The surface that the binder covered on this tail assembly protein was mostly helical, made up of the helices and loops near the C-terminus and a small patch from earlier in the chain.

The target sequence, possibly one domain of the full protein, was: MTEDVIVKMEDMRTLRYCSRGVREFFERHNLDYSSFLQHGISGKELLSASGNDAMAAAAVEVAHGRKQ

The starting binder, a nanobody of 121 residues, was: EVQLVESGGGVVQPGGSLRLSCAASGFTVSKNLMYWYRQAAGIERELIASIGIWGTIGYVDSVKGRFTISRDNSENTMYLQMNSLRAEDTGLYYCAALIVDRSTGRYTEYWGQGTLVTVSS

A model of the two together, with the target as the first chain:
Amino acid sequence: MTEDVIVKMEDMRTLRYCSRGVREFFERHNLDYSSFLQHGISGKELLSASGNDAMAAAAVEVAHGRKQ
Amino acid sequence: EVQLVESGGGVVQPGGSLRLSCAASGFTVSKNLMYWYRQAAGIERELIASIGIWGTIGYVDSVKGRFTISRDNSENTMYLQMNSLRAEDTGLYYCAALIVDRSTGRYTEYWGQGTLVTVSS
Repeated sequence: MTEDVIVKMEDMRTLRYCSRGVREFFERHNLDYSSFLQHGISGKELLSASGNDAMAAAAVEVAHGRKQ
Repeated sequence: EVQLVESGGGVVQPGGSLRLSCAASGFTVSKNLMYWYRQAAGIERELIASIGIWGTIGYVDSVKGRFTISRDNSENTMYLQMNSLRAEDTGLYYCAALIVDRSTGRYTEYWGQGTLVTVSS
């Protein structure tokens, strides 16, 4: 069973997502991009808000690898 | 040597189905984050499906309910089952893996050569 993780911009950079694409993703799903840049976002929240979008799912997996 | 080889692309009518395969060598599919991208002419690559070590599966909205990502550890192969295909699904489909070098902690992304899917009426 997977514990929650905080996804940060460095996880997006690992996947080579550009910052404009990440911001547009956050705006599309009504997520706070400024808060994400400052504090990160819960992986559970990111997945729930995006309906398990592929970008979000990959970022959560990278964040898990970073903590573990 | 890490290698990813896609297969299963082809020409299909709208509403049809295809199953793409990504045969992996040099690493274990179940122990790495893997994904499918697609690229239509004149458009940047789009991440469409991902499957992770800890069980997280994701899809882009345009393929949800139609495409299914999976893997078979005995074959060391990842699959993409594509149902209800549409003209806009036409493109070059790549598999990719994100592999960590345990000695440095650095991730390296590996790509296959791509397999062409054409959906035309």

Numbering ran sequentially along each chain and did not follow an antibody scheme. All structures and outcomes here came from computation, with nothing measured. Each variant added one binder mutation to the baseline, meaning the best design up to that point.

## Variant 1: G55H

The predicted effect of G55H on binding was negligible. The mutation put a histidine ring into CDR2, the second of the binder's three recognition loops. Neither the starting design nor the variant could be placed reliably on the target, so there were no contacts to compare. The start remained the baseline.

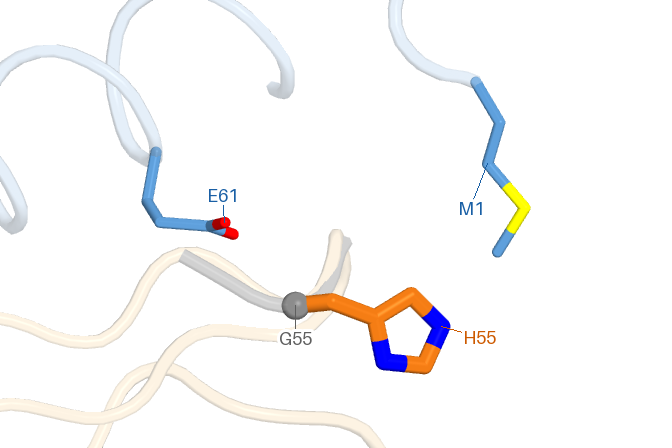
G55H near target M1 and E61, with the old side chain in gray, the new one in orange and target residues in blue. These views use one predicted model apiece and draw its polar contacts as dashes; the discussion ignores those that don't recur across predictions.

## Variant 2: V100R

With V100R, the complex was predicted to form far more readily. A long, positively charged side chain replaced a small hydrophobic one in CDR3, and the binder now took a defined position on the target. Yet R100 made no consistent contact there, so its contacts did not explain the gain. The variant became the baseline.

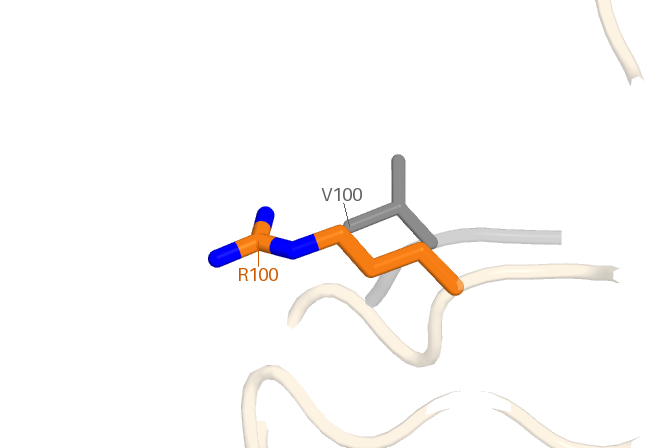
V100R, with no target residue near enough to be drawn.

## Variant 3: G58M

Against the target, G58M performed far worse than the baseline in the predictions. Binder G58, in CDR2, had lain lightly against target N52, D53, A54 and A57, and with methionine there was no longer a reliable binding mode. Light contact at a glycine can mean that the backbone passes too close to leave room for a side chain.

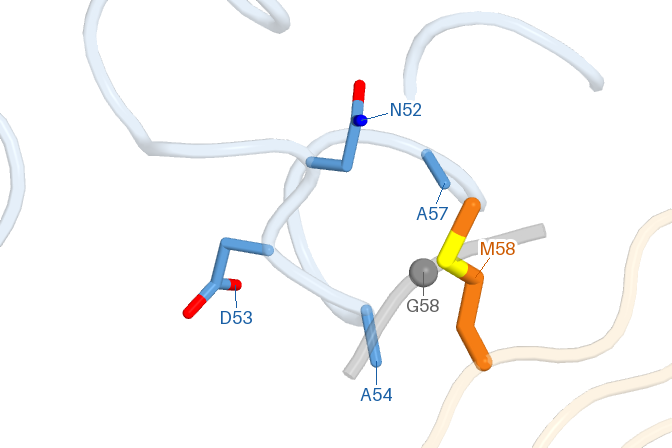
G58M beside target N52, D53, A54 and A57.

## Variant 4: I53S

The binder carrying I53S was computed to outperform the baseline. This CDR2 position kept its backbone hydrogen bond to target E61, while binder T56 gained packing against target V60. Removing the bulky, branched isoleucine may have let the loop settle more closely. The mutation was carried forward with V100R.

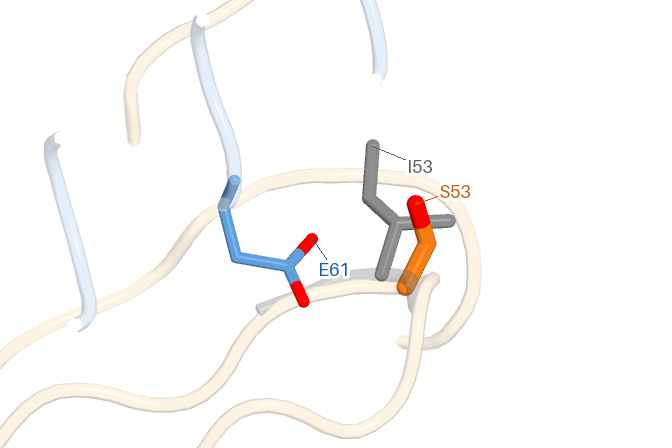
I53S next to target E61.

## Variant 5: G52T

For G52T, predicted affinity was lower than the baseline's. In CDR2, glycine had only grazed target E61, whereas threonine packed against target A57 and E61. Binder S50 also gained packing with target A54, and binder S53 a further hydrogen bond to E61. However, binder W54 lost its backbone hydrogen bond to E61 and its packing with target G65 and Q68. The added bulk probably displaced the loop, costing more than the new contacts returned.

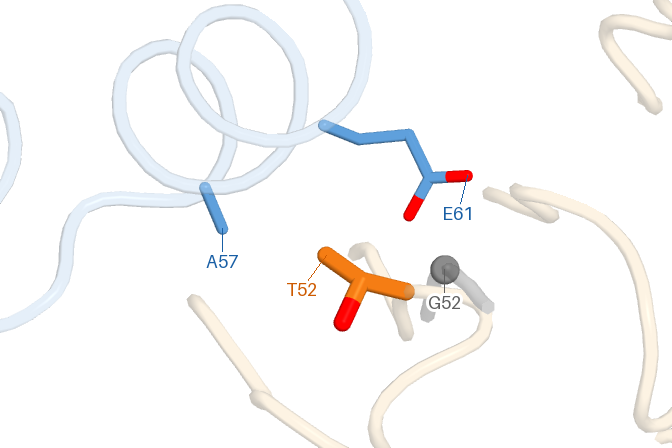
G52T with target A57 and E61.

## Variant 6: T56L

T56L had essentially no effect on modelled binding. The CDR2 threonine had packed against target L47, A57, V60 and E61, hydrogen bonding to E61 through both backbone and side chain. Leucine kept only the hydrophobic partners, and binder W54 lost its backbone bond to E61 and its packing with target G65 and Q68. Possible compensation came from binder S53, which gained a hydrogen bond to E61, and binder L47, which met target Y17. The baseline kept threonine.

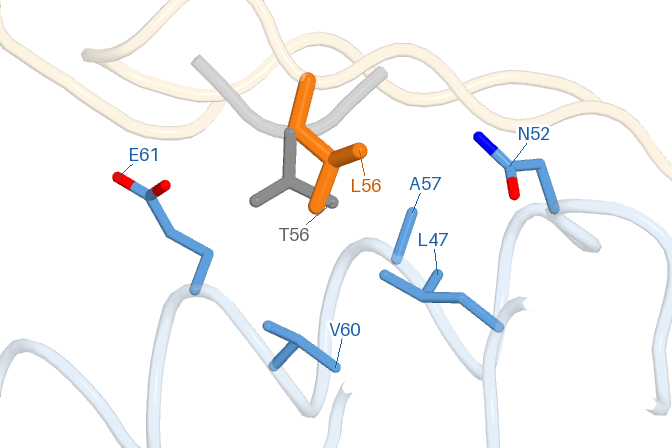
T56L among target L47, N52, A57, V60 and E61.

## Variant 7: Y59Q

After Y59Q, the complex was expected to form much less readily. Glutamine preserved this CDR2 position's main-chain hydrogen bonds with target N52 and A54, and binder I57 added a backbone bond to N52. But binder T56 lost its packing with target V60, and binder K64 its bond to the backbone of target S50. The aromatic ring may have braced this stretch of the binder.

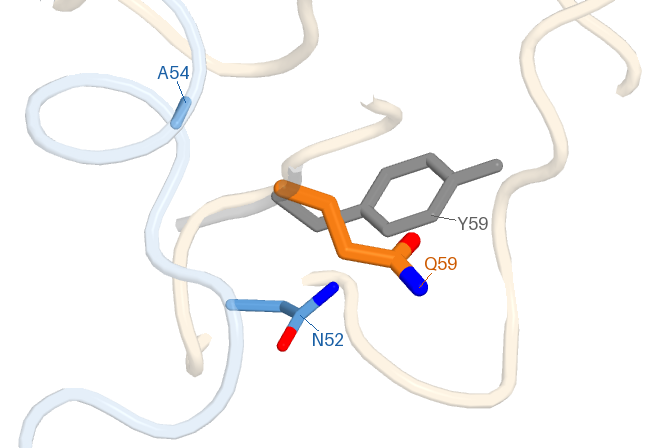
Y59Q alongside target N52 and A54.

## Variant 8: S53G

The S53G variant was predicted to perform better against the target than the baseline. The backbone hydrogen bond to target E61 persisted, and no change in contacts accounted for the improvement. Glycine can adopt backbone angles that strain other residues, which may have suited this part of CDR2. The new baseline carried G53 and R100.

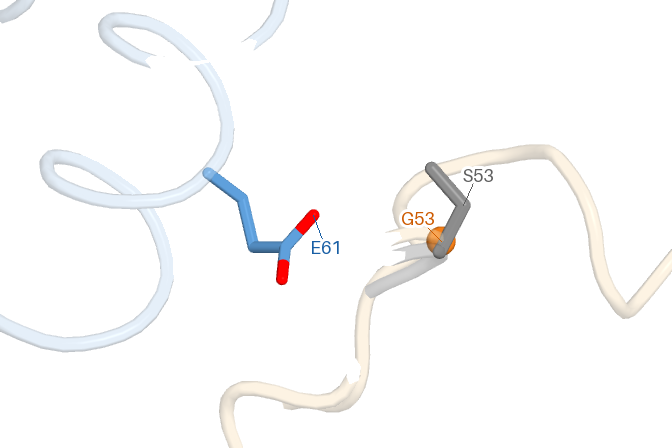
S53G next to target E61.

## Variant 9: G58Y

With G58Y, the binder fell far short of the baseline in predicted binding. Glycine's light contacts with target N52, D53, A54 and A57 gave way to a complex that could not be modelled with confidence. As with methionine, lack of space was the likely cause.

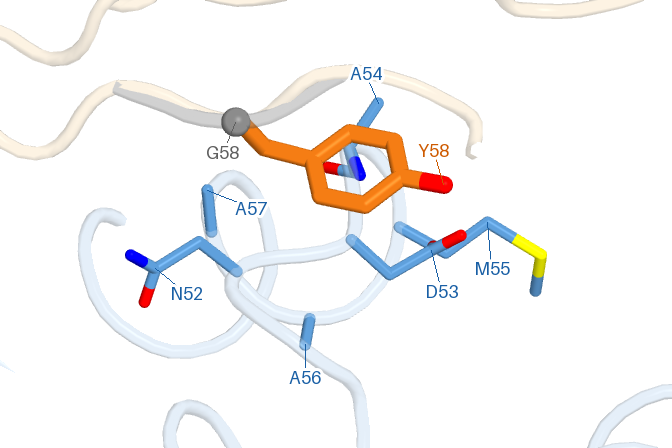
G58Y laid onto the earlier design's pose, with target N52, D53, A54, M55, A56 and A57.

## Variant 10: L98W

L98W gave a much lower computed affinity than the baseline. The CDR3 leucine had brushed target T14, L15 and V62. Tryptophan packed against target L15 and R16, and binder Y35 gained packing with target A58. These added contacts did not explain the loss, although the large indole ring may have been awkward to accommodate.

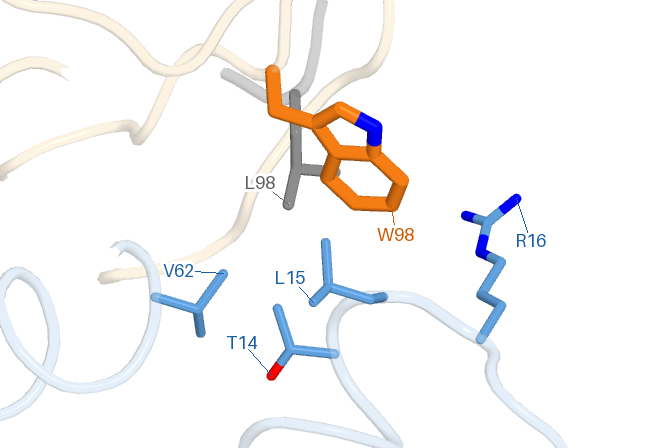
L98W near target T14, L15, R16 and V62.

## Variant 11: T56Q

The predicted effect of T56Q was strongly unfavorable. Glutamine retained packing with target L47, A57 and E61 and the backbone bond to E61, but lost the side-chain bond to E61 and the contact with target V60. Polarity alone seemed insufficient: threonine holds a hydroxyl and a methyl close to the backbone, an arrangement that a long, flexible amide cannot copy.

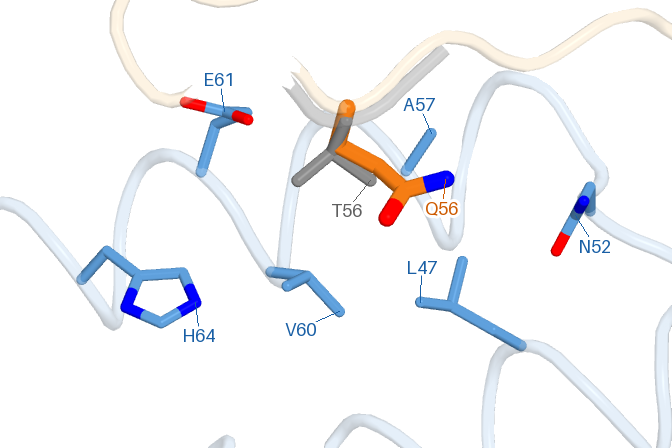
T56Q among target L47, N52, A57, V60, E61 and H64.

## Variant 12: G55N

With G55N, the modelled complex formed about as readily as the baseline's. Glycine and asparagine both bonded to target E61 through the backbone, which suggested that the side chain at this CDR2 position mattered little. The mutation was not carried forward.

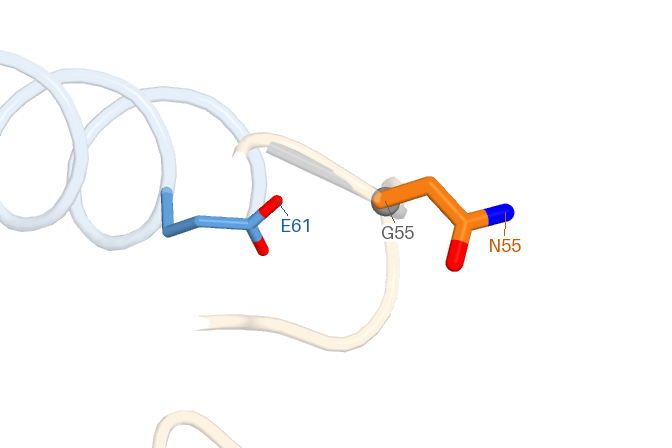
G55N beside target E61.

## Variant 13: G58Q

Against the target, G58Q was computed to do far worse than the baseline. Where glycine had skimmed target N52, D53, A54 and A57, glutamine left the binder without a dependable placement. A polar side chain thus failed as the hydrophobic and aromatic ones had, pointing to size as the problem.

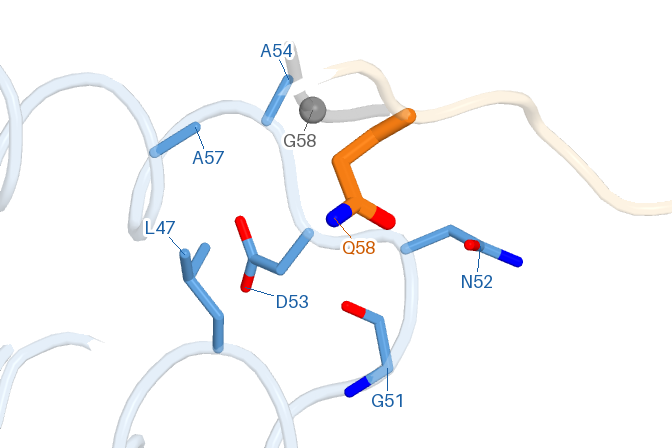
G58Q with target L47, G51, N52, D53, A54 and A57.

## Variant 14: G52N

The G52N binder underperformed the baseline by a wide predicted margin. Glycine had made only glancing contact with target E61, and with asparagine no trustworthy arrangement of the chains emerged. Together with G52T, this suggested that CDR2 needed glycine's small size or backbone freedom here.

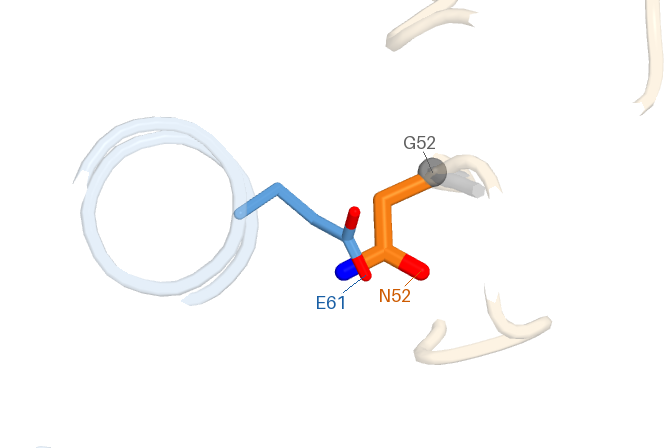
G52N laid onto the earlier design's pose, next to target E61.

## Variant 15: Y35G

For Y35G, predicted affinity was similar to the baseline's. The CDR1 tyrosine had only just reached target L15, and glycine made no lasting contact. Since a whole aromatic ring could be removed with little effect, it probably contributed little to the interface. The baseline retained tyrosine.

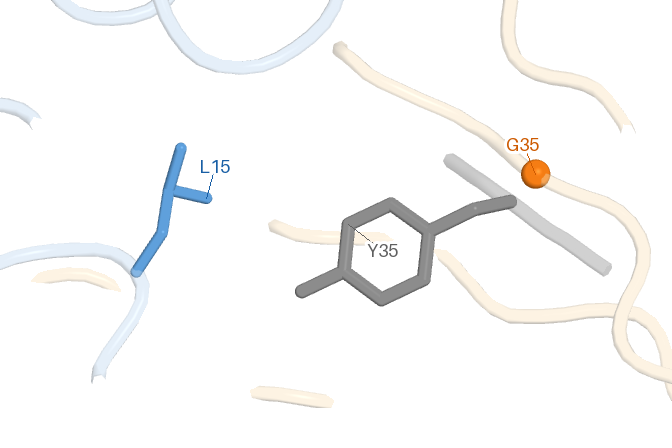
Y35G near target L15.

## Variant 16: S50R

S50R had a large adverse effect on predicted binding. The small CDR2 serine had hydrogen bonded to the backbone of target A54, and with arginine the binder's position became uncertain. A gap that serine could bridge was probably too narrow for such a long, charged side chain.

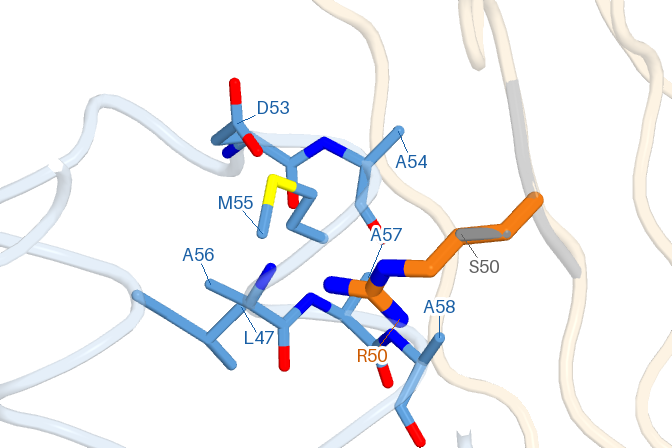
S50R laid onto the earlier design's pose, with target L47 and D53 through A58.

## Variant 17: G58A

With G58A, the complex was predicted to form far less readily. Adding just a methyl group opposite target N52, D53, A54 and A57 was enough to lose the defined binding mode. Because alanine is the smallest step up from glycine, this was the clearest sign that the position tolerated no side chain.

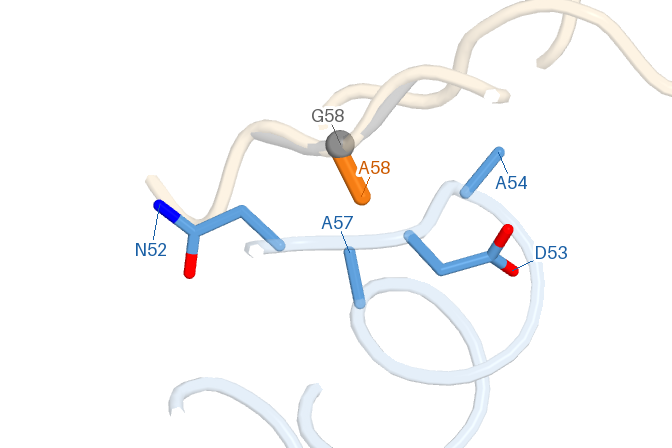
G58A laid onto the earlier design's pose, with target N52, D53, A54 and A57.

## Variant 18: T56L with G53

T56L, now made with glycine at binder position 53, performed worse than the baseline in the predictions. Leucine kept the packing with target L47, A57, V60 and E61 and the backbone bond to E61. The side-chain bond disappeared, as did the backbone bonds from binder W54 and G55 to E61. New packing of binder L47 with target Y17 and binder L98 with target L15, plus a salt bridge from binder E109 to target R16, apparently did not make up the loss.

The same mutation had been neutral alongside binder S53, perhaps because serine could offer E61 a replacement hydroxyl, which glycine lacks.

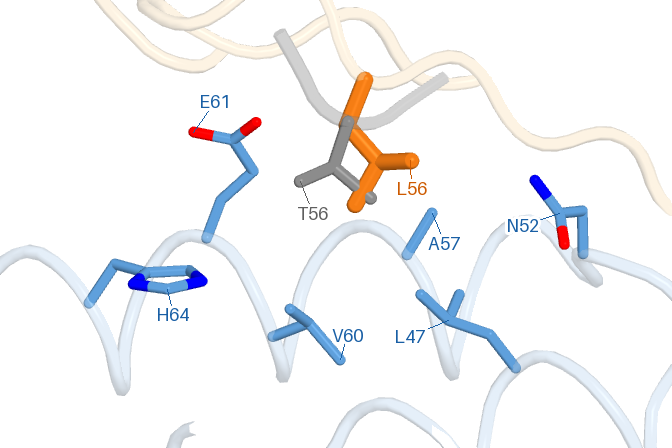
T56L among target L47, N52, A57, V60, E61 and H64.

## The final design

The best design overall was variant 8, which differed from the start by I53G (reached through serine) and V100R. Its predicted binding was far better than the start's, and its interface was modelled with confidence.

Its sequence was: EVQLVESGGGVVQPGGSLRLSCAASGFTVSKNLMYWYRQAAGIERELIASIGGWGTIGYVDSVKGRFTISRDNSENTMYLQMNSLRAEDTGLYYCAALIRDRSTGRYTEYWGQGTLVTVSS

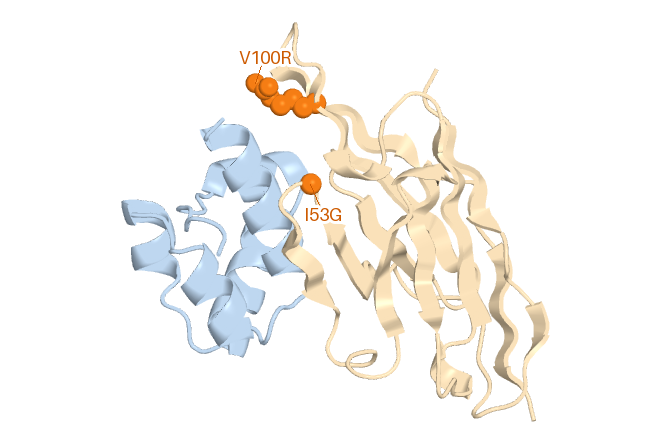
The whole final complex, with the target in pale blue, the binder in pale orange and the side chains that differ from the start as orange spheres.

## What this target wanted from a binder

The predictions favored a binder whose CDR2 wrapped around target E61. The backbones of binder G53, W54, G55 and T56 all hydrogen bonded to that glutamate, joined by the T56 hydroxyl. Binder T56 also packed against target L47, A57 and V60, while the large W54 lay against target E61, H64, G65 and Q68.

A second anchor relied on the target's backbone: binder S50 bonded to target A54, binder Y59 to target N52 and A54, and binder framework residue K64 to target S50 and G51. Around these, binder L33 packed with target A58 and E61, binder L47 with target A54 and M55, and binder Y107 with target T14.

On the binder, the predictions favored glycine at 52, 53 and 58, a small serine at 50, threonine at 56 and the aromatic tyrosine at 59. They also strongly preferred arginine to valine at 100, for reasons the contacts did not reveal. Positions 35 and 55 tolerated the mutations tried. The changes to avoid were added bulk at 50, 52, 58 or 98, glutamine at 56 or 59, and leucine at 56 alongside G53. A close backbone fit appeared to matter more to predicted binding than extra contacts from larger side chains.